Biochemist: This site on a DUF6514 family protein from Eubacteriales puts acidic side chains beside greasy helical surfaces. How does a nanobody cover the hydrocarbon while satisfying the polar groups?

The target is: MGCGRGPRTIYQYLAVEQTLFSCELGRYTAFGIAAQKRVPDGWRQIAFVPDICTNAQQAQRLAQLCTQGQLEPIHLMDVIEDFVADPCSWP

The starting nanobody is: EVQLVESGGGVVQPGGSLRLSCAASGSTFILNRMYWYRQAAGIERELIATIKLGGGADYVDSVKGRFTISRDNSENTMYLQMNSLRAEDTGLYYCAAYYFSSLLLGSYWGQGTLVTVSS

This is the structural model for those sequences.
């Protein structure tokens, strides 16, 4: 029934939990960011950046911001670089 | 609402120069990174230069030494000085940028300004 103009959402970003290993930590939980593009049948994953942090809430907040801002996927690595440079400023 | 507006495009002979501008209107914050892209007919849009908030710049090989990106953070404006222009530099030039903080991410594109290099 509704026919107004809603926000255009071409991309969405998701925090993705990973189980990883390092010599120092052994088995640990980390998070990456997946970029997805809207297609007729739903969403297609077009990029994934693994192991950006170990804090679930920060990863989820970053993904939410990228989705809300409709970040172009070609700029994702630059945004992640800014994020990891000062993650302590994040709530 | 933030809008990026390019200007400075035009027709120029090979070997000539142009200076493009990209002004961010409606912004209350300084954009983190700014980019110039170009798109020639029939080709995907390509990144040609980028500049960080602190002024660090990078270029693709095809424009190094000929193009200079710069920015004036007090006016939230970016520039591209294009020297020694060639026919293959013809195309639509777009600026892009983002703002990023823990509270907000904004992602922005301009509509483009046309550069034509021909006799």
């Amino acid at each position: 029934m509704g026919c107004g103009r809603g926000p255009r959402t071409i991309y969405q970003y998701l925090a993705v939990e990973q189980t990883l290993f390092s010599c120092e930590l052994g088995r640990y939980t980390a998070f990456g960011i997946a970029a997805q593009k809207r297609v007729p049948d739903g969403w297609r994953q077009i990029a994934f950046v693994p192991d950006i942090c170990t804090n679930a809430q920060q990863a989820q907040r970053l993904a939410q911001l990228c989705t809300q801002g409709q970040l172009e996927p070609i700029h994702l690595m630059d945004v992640i670089e800014d994020f990891v440079a000062d993650p302590c400023s994040w709530p | 609402e933030v809008q990026l507006v390019e200007s400075g495009g035009g027709v120029v002979q090979p070997g000539g120069s142009l200076r493009l501008s990209c002004a961010a209107s409606g912004s209350t914050f300084i954009l983190n990174r700014m980019y110039w892209y170009r798109q020639a007919a029939g080709i995907e849009r390509e990144l040609i230069a980028t500049i960080k908030l602190g002024g660090g710049a990078d270029y693709v090989d095809s424009v190094k030494g000929r193009f200079t990106i710069s920015r004036d953070n007090s006016e939230n404006t970016m520039y591209l000085q294009m020297n020694s222009l060639r026919a293959e530099d013809t195309g639509l030039y777009y600026c892009a940028a983002y703002y990023f903080s823990s509270l907000l991410l904004g992602s922005y594109w301009g509509q483009g300004t046309l550069v034509t290099v021909s006799s």

Structural biologist: We can compare variants, numbering residues sequentially along each chain. All structures and effects here come from models and are untested by experiment.

Biochemist: Take R33N, F100G and L103S together. Binder R33 forms salt bridges with target D78, E81 and D82; F100 contacts target L62, V79, D82, F83 and W90; L103's backbone hydrogen-bonds to target R61.

Structural biologist: Predicted affinity falls. N33 hydrogen-bonds to D78, but G100 and S103 only graze the target. Stripping the side chain from position 100 may be costly, though the mutations aren't separated.

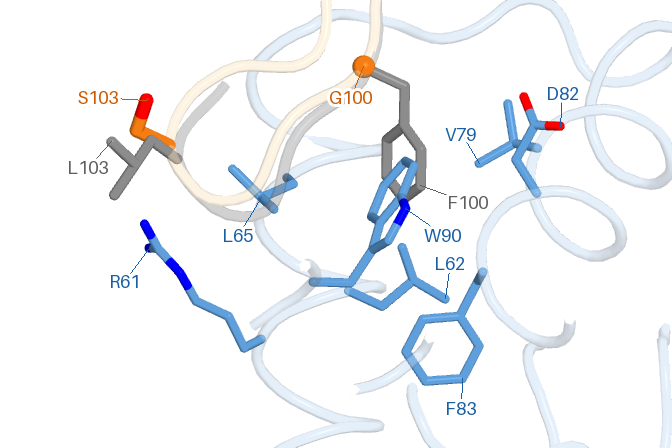
F100G and L103S are shown near target R61, F83 and W90, with old side chains gray, new ones orange and target residues blue. These views use one predicted model apiece and draw its polar contacts as dashes; the text counts only contacts that most of the models share.

Biochemist: What about Y35H? This CDR1 tyrosine rests against target H75 and hydrogen-bonds to D78.

Structural biologist: It is expected to hurt badly, and no reliable binding arrangement emerges. Histidine may be too short and polar to serve both partners.

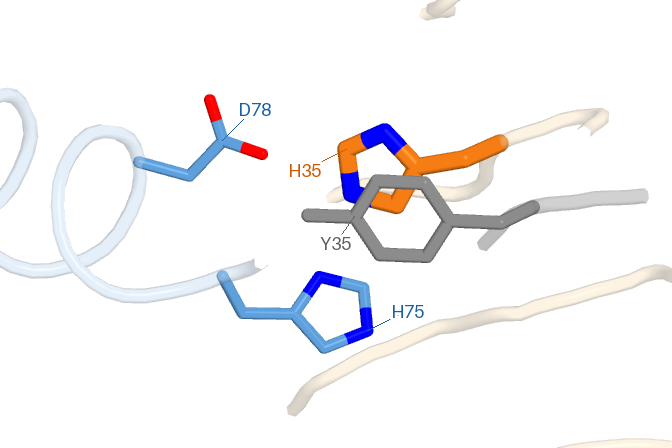
Y35H is shown beside target H75 and D78.

Biochemist: And Y35L with S101I and S102Q in CDR3? S101 brushes target L65 and W90, while S102 contacts W90 and bonds through its backbone to target R61.

Structural biologist: That design is predicted to bind far more weakly, with no dependable placement. Losing the tyrosine is a plausible cause, but the others could contribute.

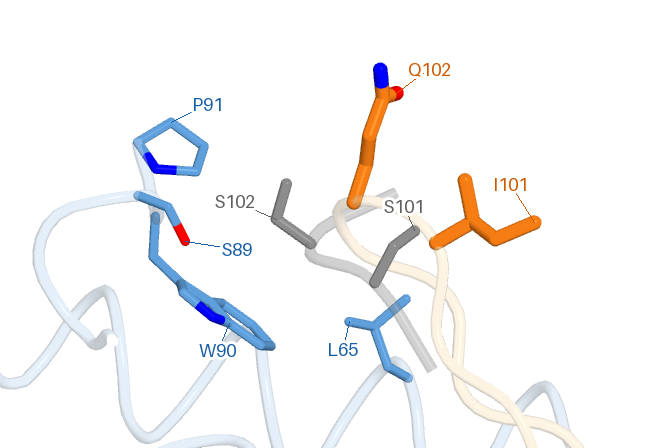
S102Q and S101I are overlaid on the earlier pose near target L65, S89, W90 and P91.

Biochemist: Suppose Y35R comes with S101R and S107G. In CDR3, S107 skims the target from G69 to E72.

Structural biologist: Predicted affinity drops sharply, and the contacts are uncertain. Flexible, charged arginine probably replaces the ring at 35 poorly, although its effect isn't isolated.

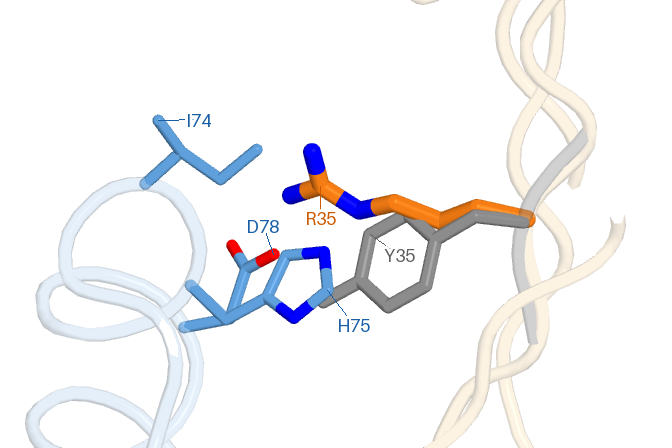
Y35R is overlaid on the earlier pose near target I74, H75 and D78.

Biochemist: What if that lightly touching serine alone changes, as S107Y?

Structural biologist: It is predicted to impair binding. Y107 lies against target L71, E72 and H75 and hydrogen-bonds to H75, while binder L105 loses target V79. The added contacts don't explain the result; perhaps the ring disturbs neighboring packing.

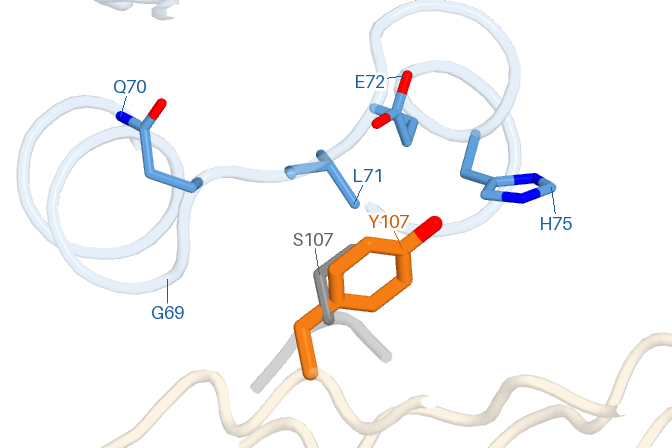
S107Y is shown with target G69, Q70, L71, E72 and H75.

Biochemist: Back in CDR1, what does R33T do, given the arginine's salt bridges to target D78, E81 and D82?

Structural biologist: Predicted affinity rises, making this the current lead. T33 only brushes D78, so contacts alone don't account for it. Exposed salt bridges may repay too little of the cost of desolvating and immobilizing arginine.

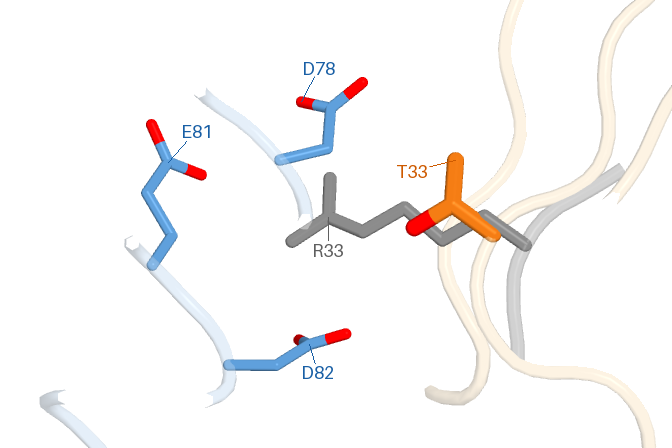
R33T is shown facing target D78, E81 and D82.

Biochemist: Carrying R33T forward, how does Y35T fare? The tyrosine now lies against target H75 and D78, still hydrogen-bonding to D78.

Structural biologist: It is predicted to destabilize the complex greatly. T35 touches and hydrogen-bonds to H75, but the binder shifts, and its Y98 loses hold of D78. The tyrosine's reach may help set the whole orientation.

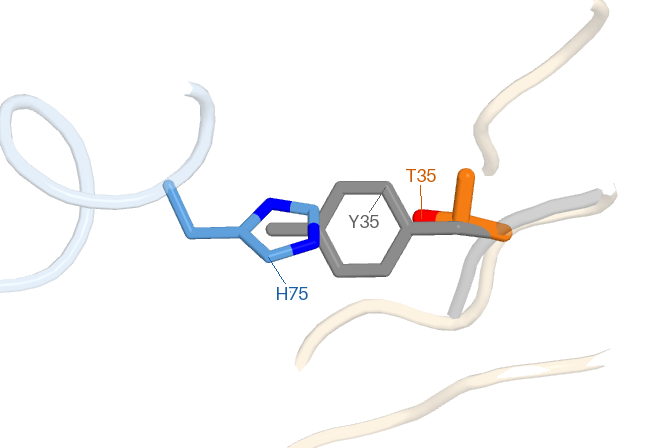
Y35T is shown near target H75, with the old binder overlaid on the new pose.

Biochemist: And S102V, where serine meets target W90 and R61?

Structural biologist: Predicted affinity is essentially unchanged, so the current lead stays. Valine keeps those contacts and adds target S89. The bond to R61 uses the binder's backbone, which probably explains the tolerance.

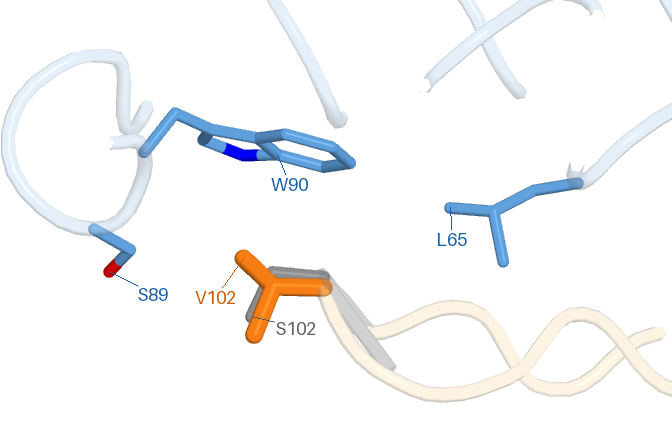
S102V is shown beside target L65, S89 and W90.

Biochemist: Consider Y98K, L105T and S107Y, all in CDR3. Y98 lies against target D78 and V79, hydrogen-bonding to their backbone and to D82. L105 nestles among target L65, C66, L71 and V79.

Structural biologist: Together they are expected to hurt severely, leaving no trustworthy arrangement. Two well-packed side chains become more polar, a likely cost, and S107Y is already unfavorable in the starting design.

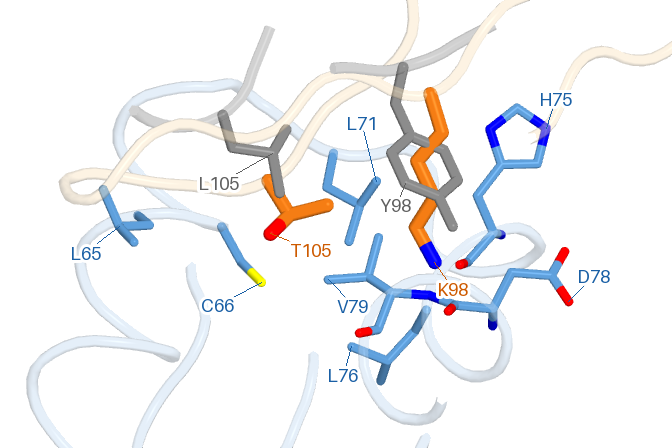
Y98K and L105T are overlaid on the earlier pose near target L65, L71, D78 and V79.

Biochemist: What happens with Y35N, opposite target H75 and D78?

Structural biologist: Binding is predicted to be much weaker, and the binder's position is unresolved. Asparagine can hydrogen-bond, but presumably lacks the necessary reach and ring surface.

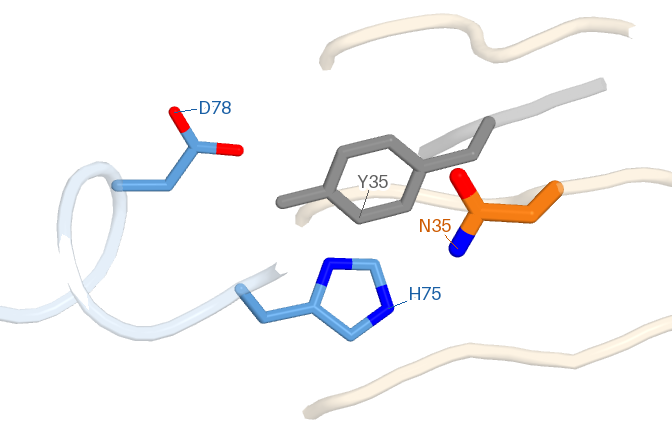
Y35N is shown with target H75 and D78.

Biochemist: And Y35F, against the same partners?

Structural biologist: Predicted affinity falls, though less steeply. Phenylalanine retains the packing but loses the hydrogen bond to D78. This suggests that both ring and hydroxyl contribute.

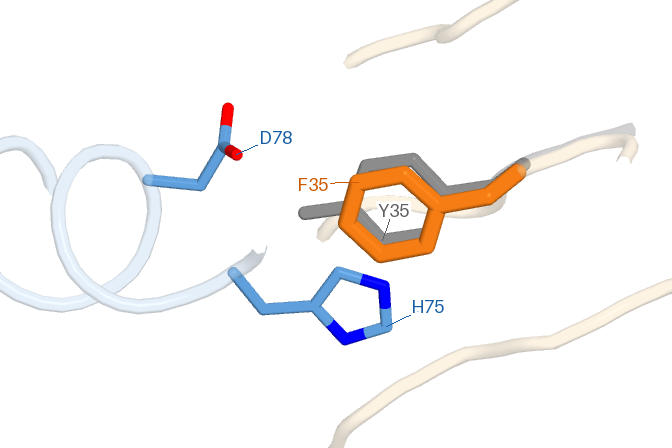
Y35F is shown against target H75 and D78.

Biochemist: How about Y35K, S102I and L105R, whose original side chains meet target H75, W90 and the L65 patch, respectively?

Structural biologist: The combination is predicted to impair binding severely, and no clear complex emerges. Removing the ring at 35 and putting charge on a greasy patch could each be responsible.

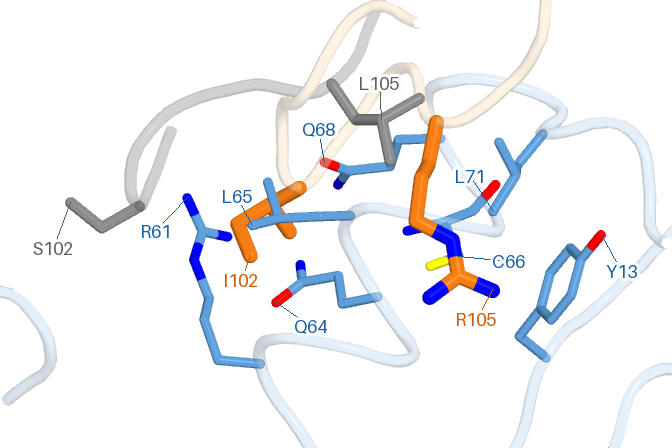
S102I and L105R are overlaid on the earlier pose near target R61, L65, C66 and L71.

Biochemist: What does Y98D do by itself, replacing the tyrosine that engages target D78, V79 and D82?

Structural biologist: It is expected to hurt greatly. D98 instead touches and hydrogen-bonds to target H75, while binder N32 loses target D82 and binder W109 loses target E72. A short carboxylate probably suits this acidic neighborhood poorly.

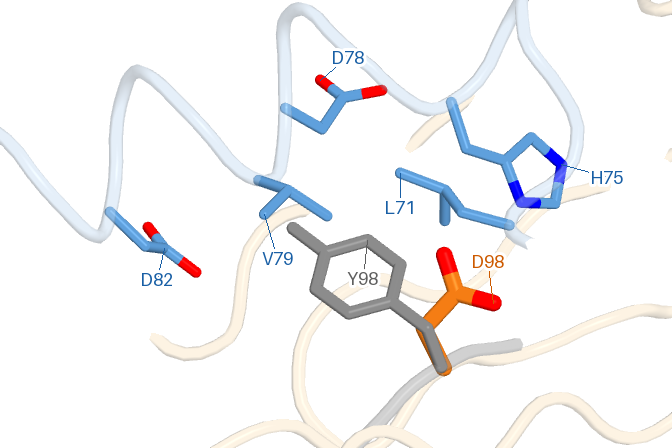
Y98D is shown with target L71, H75, D78, V79 and D82.

Biochemist: And L105F, where leucine sits among target L65, C66, L71 and V79?

Structural biologist: Predicted affinity falls steeply. Phenylalanine trades target C66 for G69, and binder W109 loses target E72. Hydrophobicity seems insufficient here; the patch may favor leucine's size and branched shape.

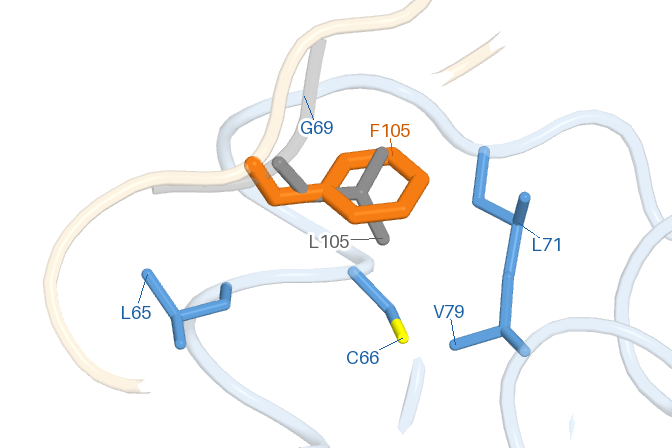
L105F is shown among target L65, C66, G69, L71 and V79.

Biochemist: Take Y98I, L104I and L105T. Unlike the closely packed Y98 and L105, CDR3's L104 merely grazes target L65.

Structural biologist: This design is predicted to bind far more weakly, without a reliable placement. The changes at 98 and 105 are the likelier causes, since those residues have more to lose.

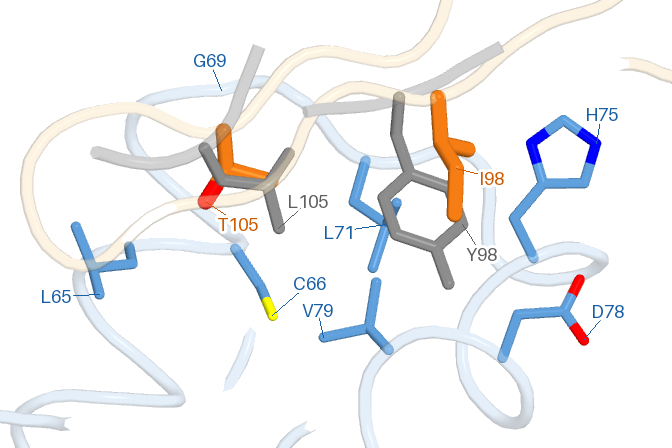
L105T and Y98I are shown near target L65, L71, D78 and V79.

Biochemist: What about Y98L alone, at the contact with target D78, V79 and D82?

Structural biologist: It is predicted to destabilize the complex, though less than aspartate. Leucine settles against target L71, and the tyrosine's hydrogen bonds disappear. It probably offers some packing without adding repulsive charge.

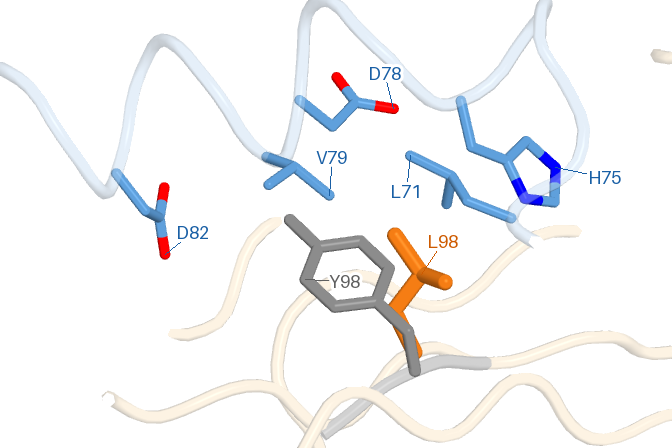
Y98L is shown with target L71, H75, D78, V79 and D82.

Biochemist: And L104K, at that glancing contact with target L65?

Structural biologist: It is expected to make little difference and isn't kept. Lysine also just brushes L65, so its charge can probably stay in water.

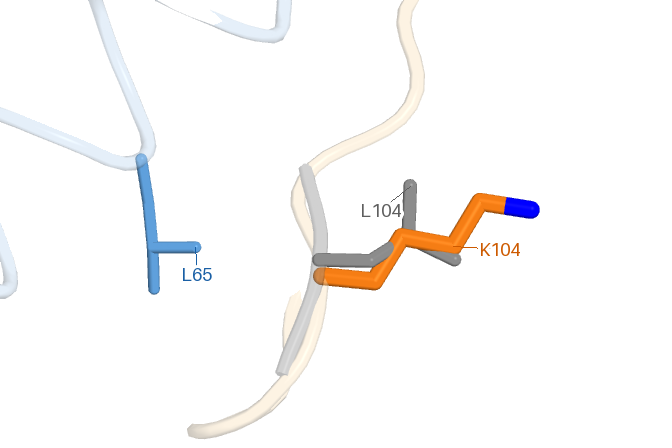
L104K is shown beside target L65.

Biochemist: Consider F100L, S102P and L103E in CDR3. F100 covers target L62, V79, D82, F83 and W90; S102 touches W90; and the backbones of S102 and L103 bond to target R61.

Structural biologist: This design is predicted to bind more tightly and becomes the current lead. L100 keeps those partners except L62. P102 retains the R61 bond and rests on target S89 and W90, while E103 only skims target R61 and L65. Proline may stiffen the loop, and glutamate may complement R61's charge, but no single mutation can be credited.

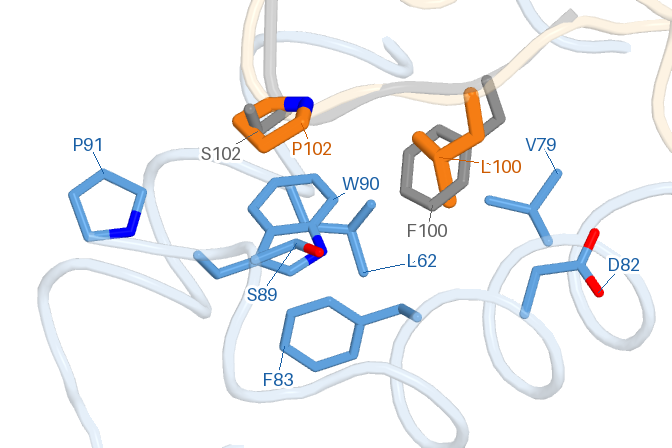
F100L and S102P are shown near target L62, V79, F83, S89 and W90.

Biochemist: From there, what about Y98I, L100F and L105D? All three existing residues contact target V79 and its surroundings.

Structural biologist: Predicted affinity plunges, and the arrangement is uncertain. Phenylalanine at 100 is accommodated in earlier designs, so losing Y98's hydrogen bonds and introducing charge at 105 seem likelier explanations.

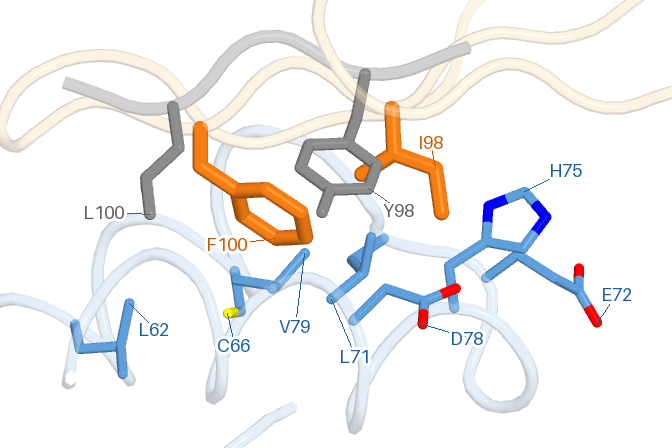
L100F and Y98I are overlaid on the earlier pose near target L62, L71, D78 and V79.

Biochemist: Which design ranks highest overall?

Structural biologist: The one carrying R33T, F100L, S102P and L103E, which is predicted to bind far more tightly than the start.

Its sequence is: EVQLVESGGGVVQPGGSLRLSCAASGSTFILNTMYWYRQAAGIERELIATIKLGGGADYVDSVKGRFTISRDNSENTMYLQMNSLRAEDTGLYYCAAYYLSPELLGSYWGQGTLVTVSS

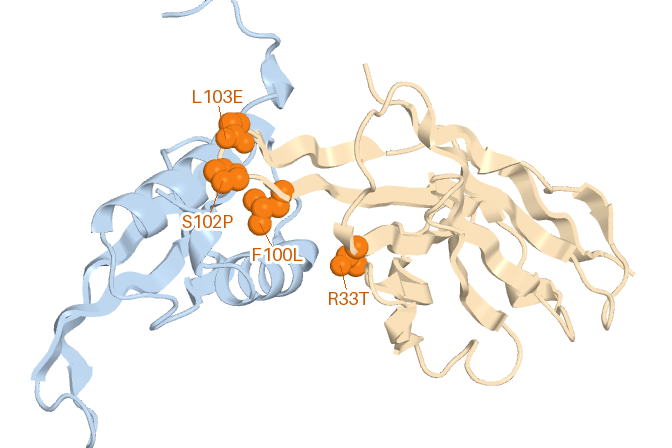
The final complex is shown with the target pale blue, the binder pale orange and side chains differing from the start as orange spheres.

Biochemist: So what does this target want from a binder?

Structural biologist: The predictions favor tyrosines at binder positions 35 and 98, combining ring packing with hydrogen bonds along the target helix from H75 to D82. They favor leucine at 105 for the patch formed by target L65, C66, L71 and V79, and a hydrophobic side chain at 100 against target F83 and W90. Around these, binder N32, Y37, K52 and W109 meet target D82, H75, E81 and E72, respectively.

Threonine is preferred over arginine at 33, despite the nearby acids. Positions 102 and 104 tolerate some change, and the binder's L100, P102 and E103 are favored as a set. The models argue against replacing either tyrosine at 35 or 98, putting an aromatic ring at 105 or 107, and probably placing any charge at 105.